Minibinder variants against a Rieske domain protein

The target is a bacterial Rieske 2Fe-2S domain-containing protein. Its site consists mostly of strands and loops, with acidic side chains beside a patch of tryptophan, histidine, glycine and proline.

Target sequence: MSTGVETIDVCAFDELGSGEARRVDVAGHRLAVVRVDDDVYVIGDRCTHAEASLAEGEVDTETLHIECWRHGSSFSLVTGEPDVPPATKATPVYDARVEEGRVVVAVSVAAEEAHRG

The starting design, a 93-residue helical minibinder: SRLERVIRRLKSLRTERENDRLFEKFYYEIKGLYARERARIARLGGAAEARLRRKRSLADYIRAEDPALYARLVELRAIRKAILRAAYDRFAR

Folding the sequences together gives this model.
């Protein structure tokens, strides 16, 4: 029995400006989708310290971090790890890429719908 | 300067909550600066939006298009950083 992983189209690449973040809710996942230059990064949108959307935060395009607007903890777009207190727990990191002008993200899918052998 | 006044004020704060309120004030000031500039670009449309899309960030757009506003953004960021540093130094375990 295997748990399904699906690649899901979340938005057009060109709809995201470099240095922009956008919250996307898809397949039960709450995601912060972030573009820097020609790269995309996807992490969990929920700040682990406080009830805040990370997509609302400021993206640091040089260090590849996004700053939670409530208390200023920054989270790595690459590892999901916070850099300083008050946040101490990482956010999830998702595999993402650009395919044919679309941002696609690999997410796990509920087991009941993911019977693939 | 504004930064110097804030640094002096930080030394007189007694609680972490007072520090957090000051951080929040300047964080919202930065968000307000960005929100107003986004609205202005949207009203201009067309070429302005295209120029924004070619930049690494809205901050880089501001740096290129409005140096005075960029200088204000830089000052606000420095103030925010000073507040975060003070909070960590005085109230972290």
């Amino acid at each position: 029995m295997s748990t399904g992983v699906e690649t899901i189209d979340v938005c057009a690449f060109d709809e995201l400006g470099s240095g922009e973040a956008r919250r996307v809710d898809v397949a039960g996942h709450r995601l912060a989708v972030v573009r820097v230059d020609d790269d995309v990064y996807v992490i969990g949108d929920r700040c682990t310290h406080a009830e805040a959307s990370l997509a609302e935060g400021e993206v640091d395009t040089e260090t590849l971090h996004i700053e939670c607007w409530r208390h200023g903890s920054s989270f790595s777009l690459v590892t999901g790890e916070p850099d300083v207190p008050p946040a101490t727990k990482a956010t999830p990191v998702y595999d993402a890429r650009v395919e044919e002008g679309r941002v696609v993200v690999a997410v796990s899918v509920a087991a009941e719908e993911a019977h693939r052998g | 300067s504004r930064l110097e006044r804030v640094i002096r004020r930080l030394k007189s704060l007694r609680t972490e909550r007072e520090n957090d309120r000051l951080f929040e004030k300047f964080y919202y000031e930065i968000k307000g600066l960005y929100a107003r500039e986004r609205a202005r670009i949207a009203r201009l449309g067309g070429a302005a939006e295209a120029r924004l899309r070619r930049k690494r960030s809205l901050a880089d757009y501001i740096r290129a298009e409005d140096p005075a506003l960029y200088a204000r953004l830089v000052e606000l960021r420095a103030i925010r950083k000073a507040i975060l540093r003070a909070a960590y130094d005085r109230f972290a375990r």

None of these binders has been made or tested, so all structures and binding effects are predictions. Each variant is compared with the template, the best design so far, and mutated positions always belong to the binder.

We begin with Y to E at position 34 and K to R at position 55. Y34 hydrogen-bonds to target E58, while K55 grazes target S18. Once these are introduced, the predicted interaction weakens. No reliable pose emerges, but a glutamate facing E58 would plausibly be repelled.

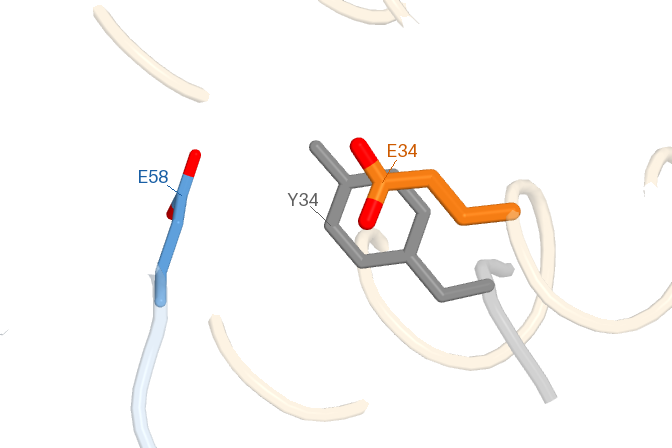
Y to E at position 34 beside target E58, with the old side chain gray, the new one orange and the target blue. Dashes in these pictures mark polar contacts in a single prediction; some don't hold up in repeat predictions, and the text doesn't count them.

Next come Y to D at position 28, R to L at 77 and R to Y at 80. Y28 brushes target W69; both arginines, on helix 5, pair with target E58, and R80 also with E67. With these mutations, the binder may well bind less avidly, the model suggests. Its placement is uncertain, though losing positive charge opposite the glutamates is a likely cost.

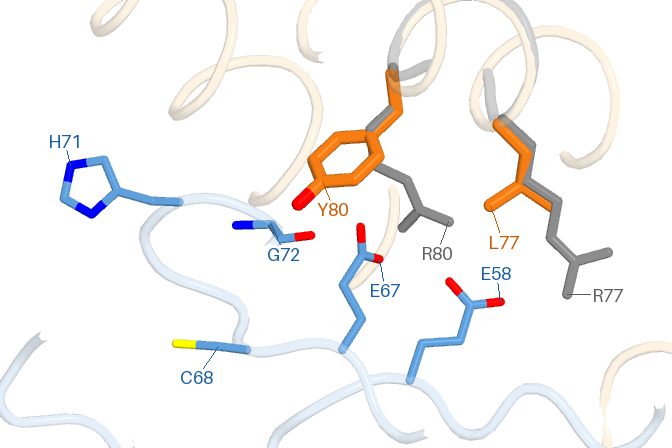
R to Y at 80 and R to L at 77, overlaid on the template's pose near target E58 and E67.

Another variant combines F to Q at position 23, Y to W at 34 and L to Y at 84. F23 rests against target H71 and G72, Y34 against E58, and L84 against G72. It is predicted to lose affinity. Without a dependable structure, the cause stays open.

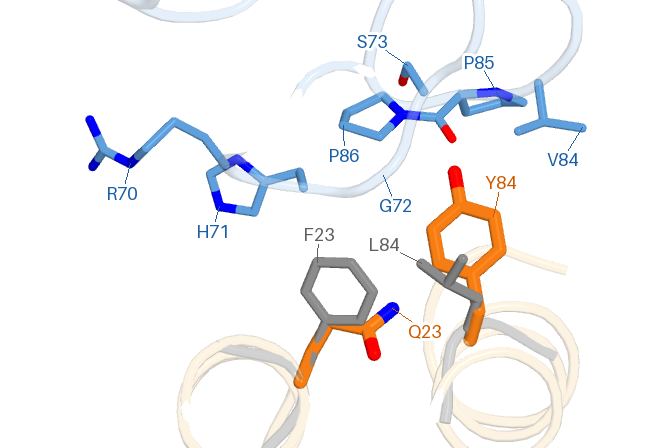
L to Y at 84 and F to Q at 23, overlaid on the template's pose near target H71 and G72.

Now take F to N at position 23, Y to W at 34 and R to K at 80, where the old residues meet target H71, G72, E58 and E67. If these are engineered in, the target is expected to find the binder a looser partner. The geometry is unresolved; tryptophan at 34 recurs and may be too bulky, but is never tried alone.

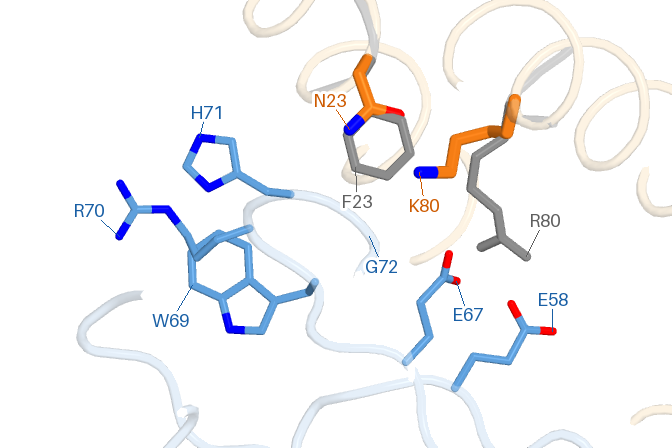
F to N at 23 and R to K at 80, overlaid on the template's pose near target E58, E67 and H71.

On helix 2, D to T at position 20 and Y to E at 27 replace residues that skim target H71 and lean on W69, respectively. Introduced into the template, they produce a computed loss in binding. No clear pose results, but glutamate seems a poor substitute for a ring against tryptophan.

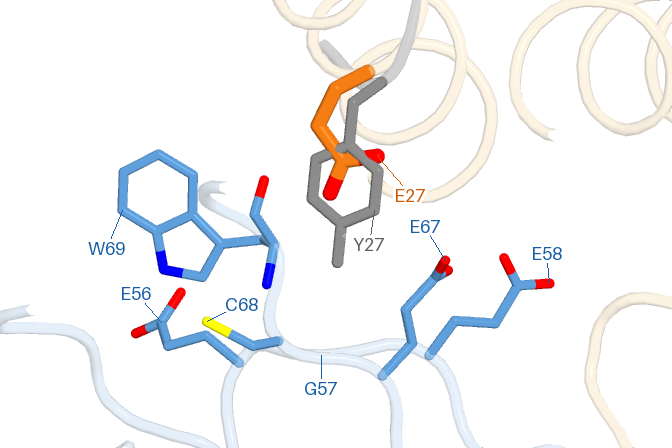
Y to E at 27, overlaid on the template's pose near target E56, E58 and W69.

Y to E at position 27 is then paired with R to H at 53, which has no lasting target contact. This variant's predicted binding falls below the template's. Although the pose is again uncertain, suspicion falls on the shared glutamate, an acid placed among target acids.

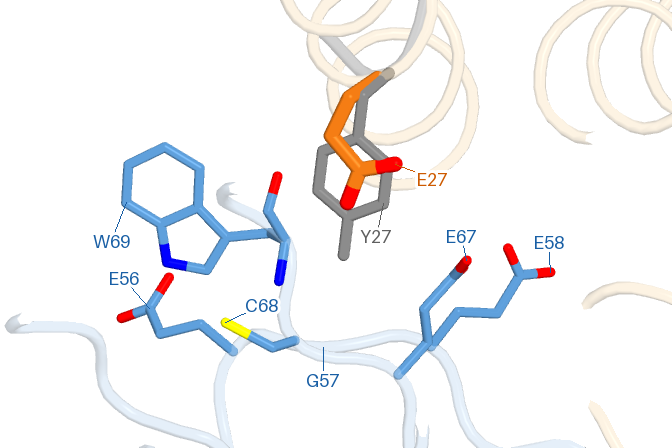
Y to E at 27, superimposed on the template's pose beside target E56, E67 and W69.

E to V at position 24 and S to Q at 57 alter light contacts, the first with target W69, the second with S18 and G19. Once both are introduced, the modelled interaction weakens. No trustworthy complex emerges, and such marginal contacts do not explain why.

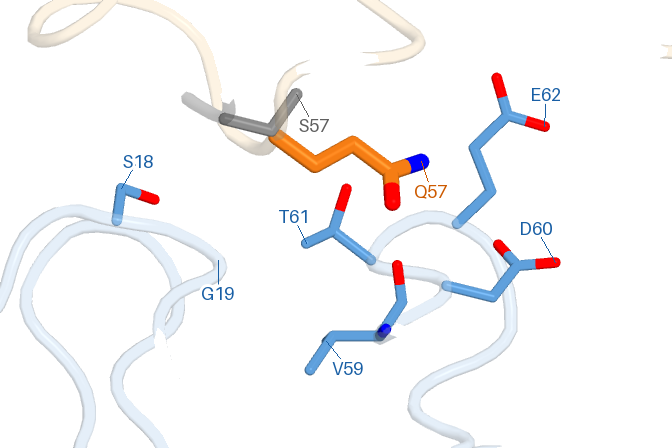
S to Q at 57 near target S18, G19 and T61.

Consider E to R at position 24, R to K at 77 and Y to H at 88. E24 grazes target W69, R77 pairs with E58, and Y88 lies on P85. With these, the binder is predicted to bind much as before, and the template stays. K77 keeps the salt bridge and H88 the proline contact, suggesting that a cation and a ring suffice. R24 sits near the like charge of target R70, without evident net cost.

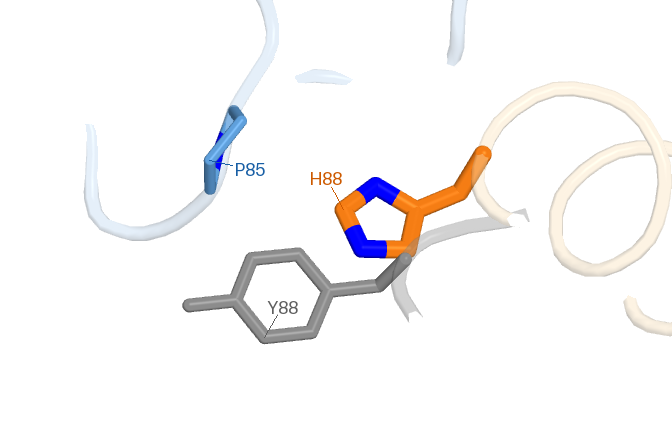
Y to H at 88 against target P85.

K to H at position 55 and R to N at 80 change the residues that brush target S18 and bridge E58 and E67. This variant is expected to lose affinity. It cannot be placed reliably, but short, neutral asparagine probably lacks arginine's reach.

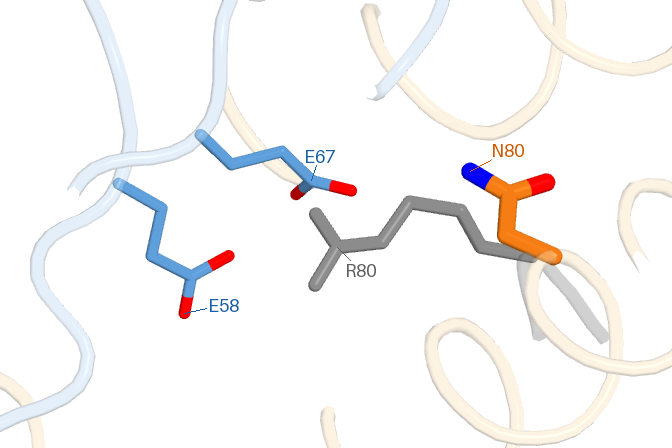
R to N at 80, overlaid on the template's pose near target E58 and E67.

Y to F at position 28, R to E at 77 and R to N at 80 revisit the residues facing target W69, E58 and E67. If they are built in, the target should find a looser partner, by prediction. The new contacts are unknown, though reversing a charge opposite E58 is likely unfavorable.

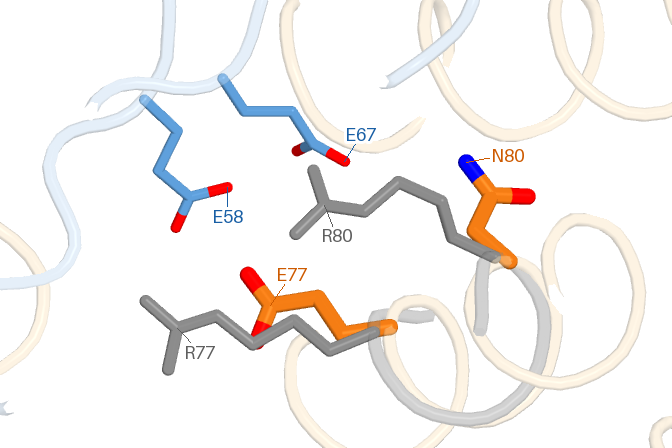
R to N at 80 and R to E at 77, overlaid on the template's pose near target E58 and E67.

R to A at position 56 accompanies R to Q at 77, the partner of target E58. From a binder loop, R56 hydrogen-bonds to target S18 and G19, lies against T61 and pairs with D37. Together the mutations produce a predicted loss in binding. The pose is unsettled, but neither replacement can form a salt bridge, which may be the reason.

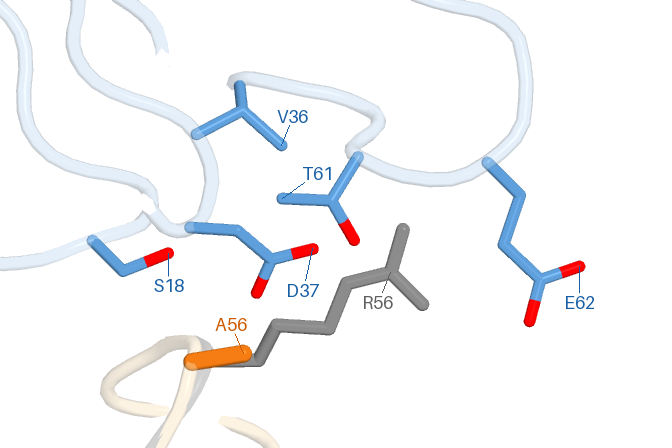
R to A at 56, overlaid on the template's pose near target S18, D37 and T61.

R to N at position 56 and R to Y at 80 replace partners of target D37, E58 and E67. The variant underperforms the template in computed binding. No convincing arrangement appears; once more, removing cations from an acidic site is a plausible cause.

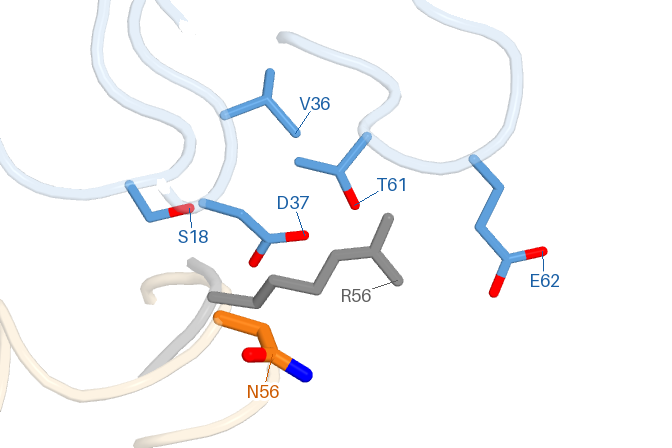
R to N at 56, overlaid on the template's pose near target D37 and T61.

On helix 5, L to F at position 84 comes with A to F at 92. L84 touches target G72, while A92 makes no steady contact. Once these are introduced, the predicted interaction strengthens greatly, and this becomes the template. F84 covers target H71, G72 and V84, F92 reaches P86, and binder E24 settles against target W69. The larger rings probably bury surface that the smaller residues leave open.

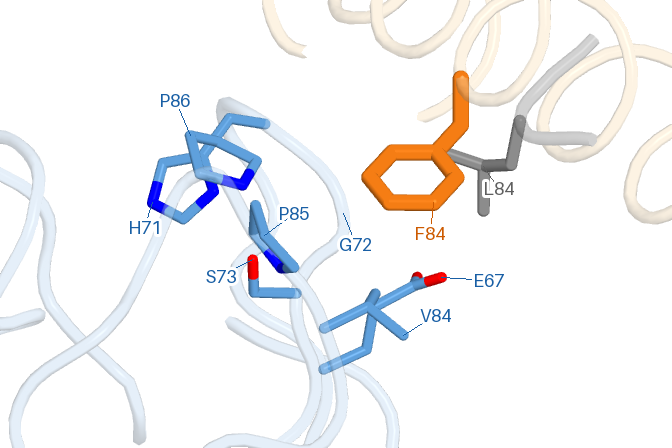
L to F at 84 near target H71, G72 and V84.

Onto this go D to E at position 20, F to N at 23 and A to E at 68. Here D20 grazes target R70, F23 lies along W69 through G72, and A68 has no stable contact. With these, the binder may well bind more avidly, as modelled, and all three are kept. Binder E20 pairs with target R70 and hydrogen-bonds to H71, N23 hydrogen-bonds to the backbone of target W69, and E68 stays uninvolved. F92 gains target H49, while F84 loses target V84. New polar bonds may repay the lost packing, so asparagine at 23, seen earlier in a poorer variant, is acceptable in this setting.

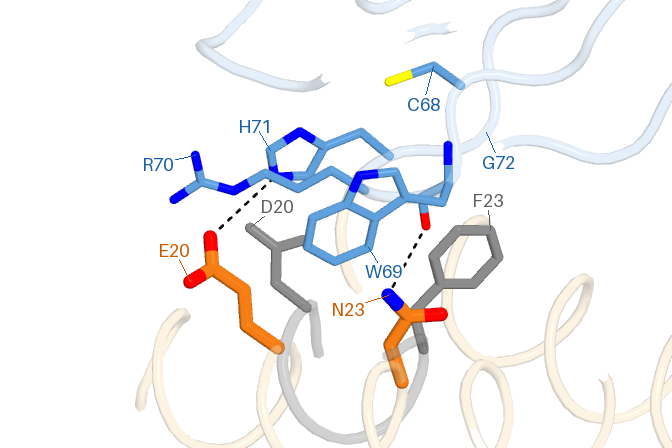
F to N at 23 and D to E at 20 near target W69, R70 and H71.

E to D at position 20 and Y to H at 27 follow. Binder E20 engages target R70 and H71, while Y27 hydrogen-bonds to target E56 and leans on W69. This variant's predicted binding far outperforms the template's, and it takes over. D20 keeps the bond to target H71, and H27 nestles against E56 and W69. The salt bridges rearrange: binder E24 takes target R70, and K81 replaces R80 at target E67. The smaller side chains may let both helices seat better, though their contributions cannot be separated.

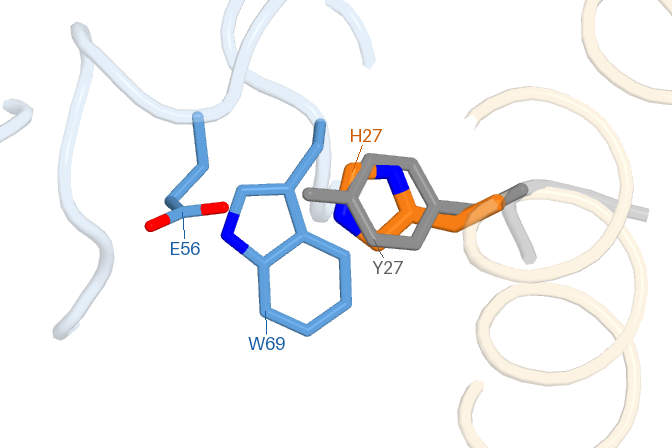
Y to H at 27 beside target E56 and W69.

K to R at position 81 and F to L at 84 change the partner of target E67 and the ring now spanning target E67 and W69 through G72. If these are engineered in, the target is predicted to find a looser partner, so neither is kept. R81 holds no steady contact, L84 touches only target H71, and binder D20 and E24 lose their polar bonds, although R80 regains target E67. Reduced coverage at 84 is a likely contributor, consistent with the earlier gain involving phenylalanine.

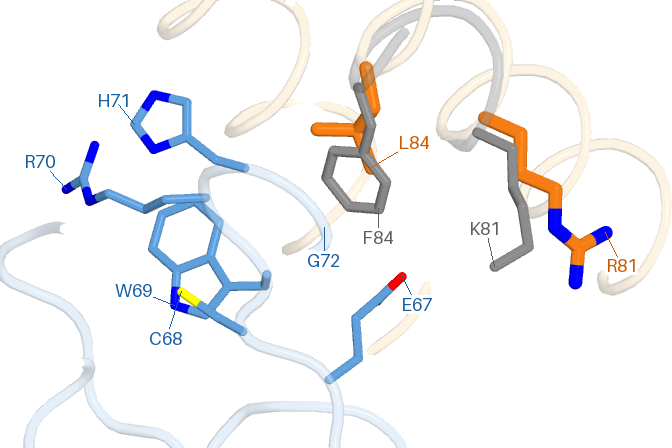
F to L at 84 and K to R at 81 near target E67, W69 and H71.

The best design overall, predicted to bind far better than the start, carries N23, H27, E68, F84 and F92: SRLERVIRRLKSLRTERENDRLNEKFHYEIKGLYARERARIARLGGAAEARLRRKRSLADYIRAEDPELYARLVELRAIRKAIFRAAYDRFFR

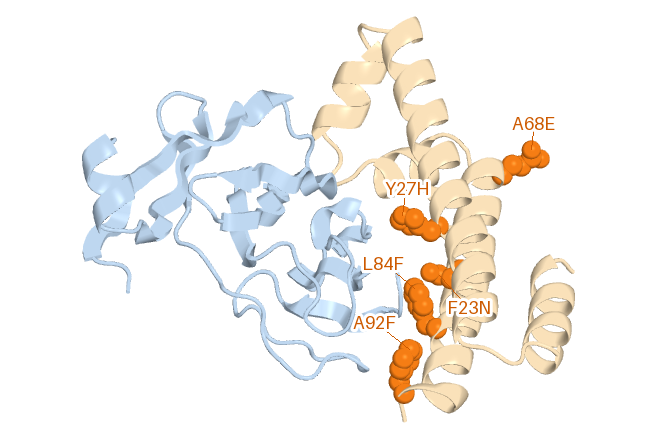
The final complex, target pale blue and binder pale orange, with side chains that differ from the start as orange spheres.

The predictions favor aromatic rings at binder positions 84, 88 and 92, covering the target around H71, G72, P85 and P86. They also favor cations facing its acids: R56 at target D37, arginine or lysine at 77 at E58, and K81 at E67. R80 is worth retaining, though it ends up against target W69. On helix 2, the preferred combination has D20, N23 and E24 making polar bonds to target W69 through H71, histidine at 27 against W69, and Y34 bonding to E58. Since mutations always come in groups, the cautions are inferences: avoid acids at 27, 34 and 77, neutral replacements for R56 or R80, and shrinking F84 to leucine.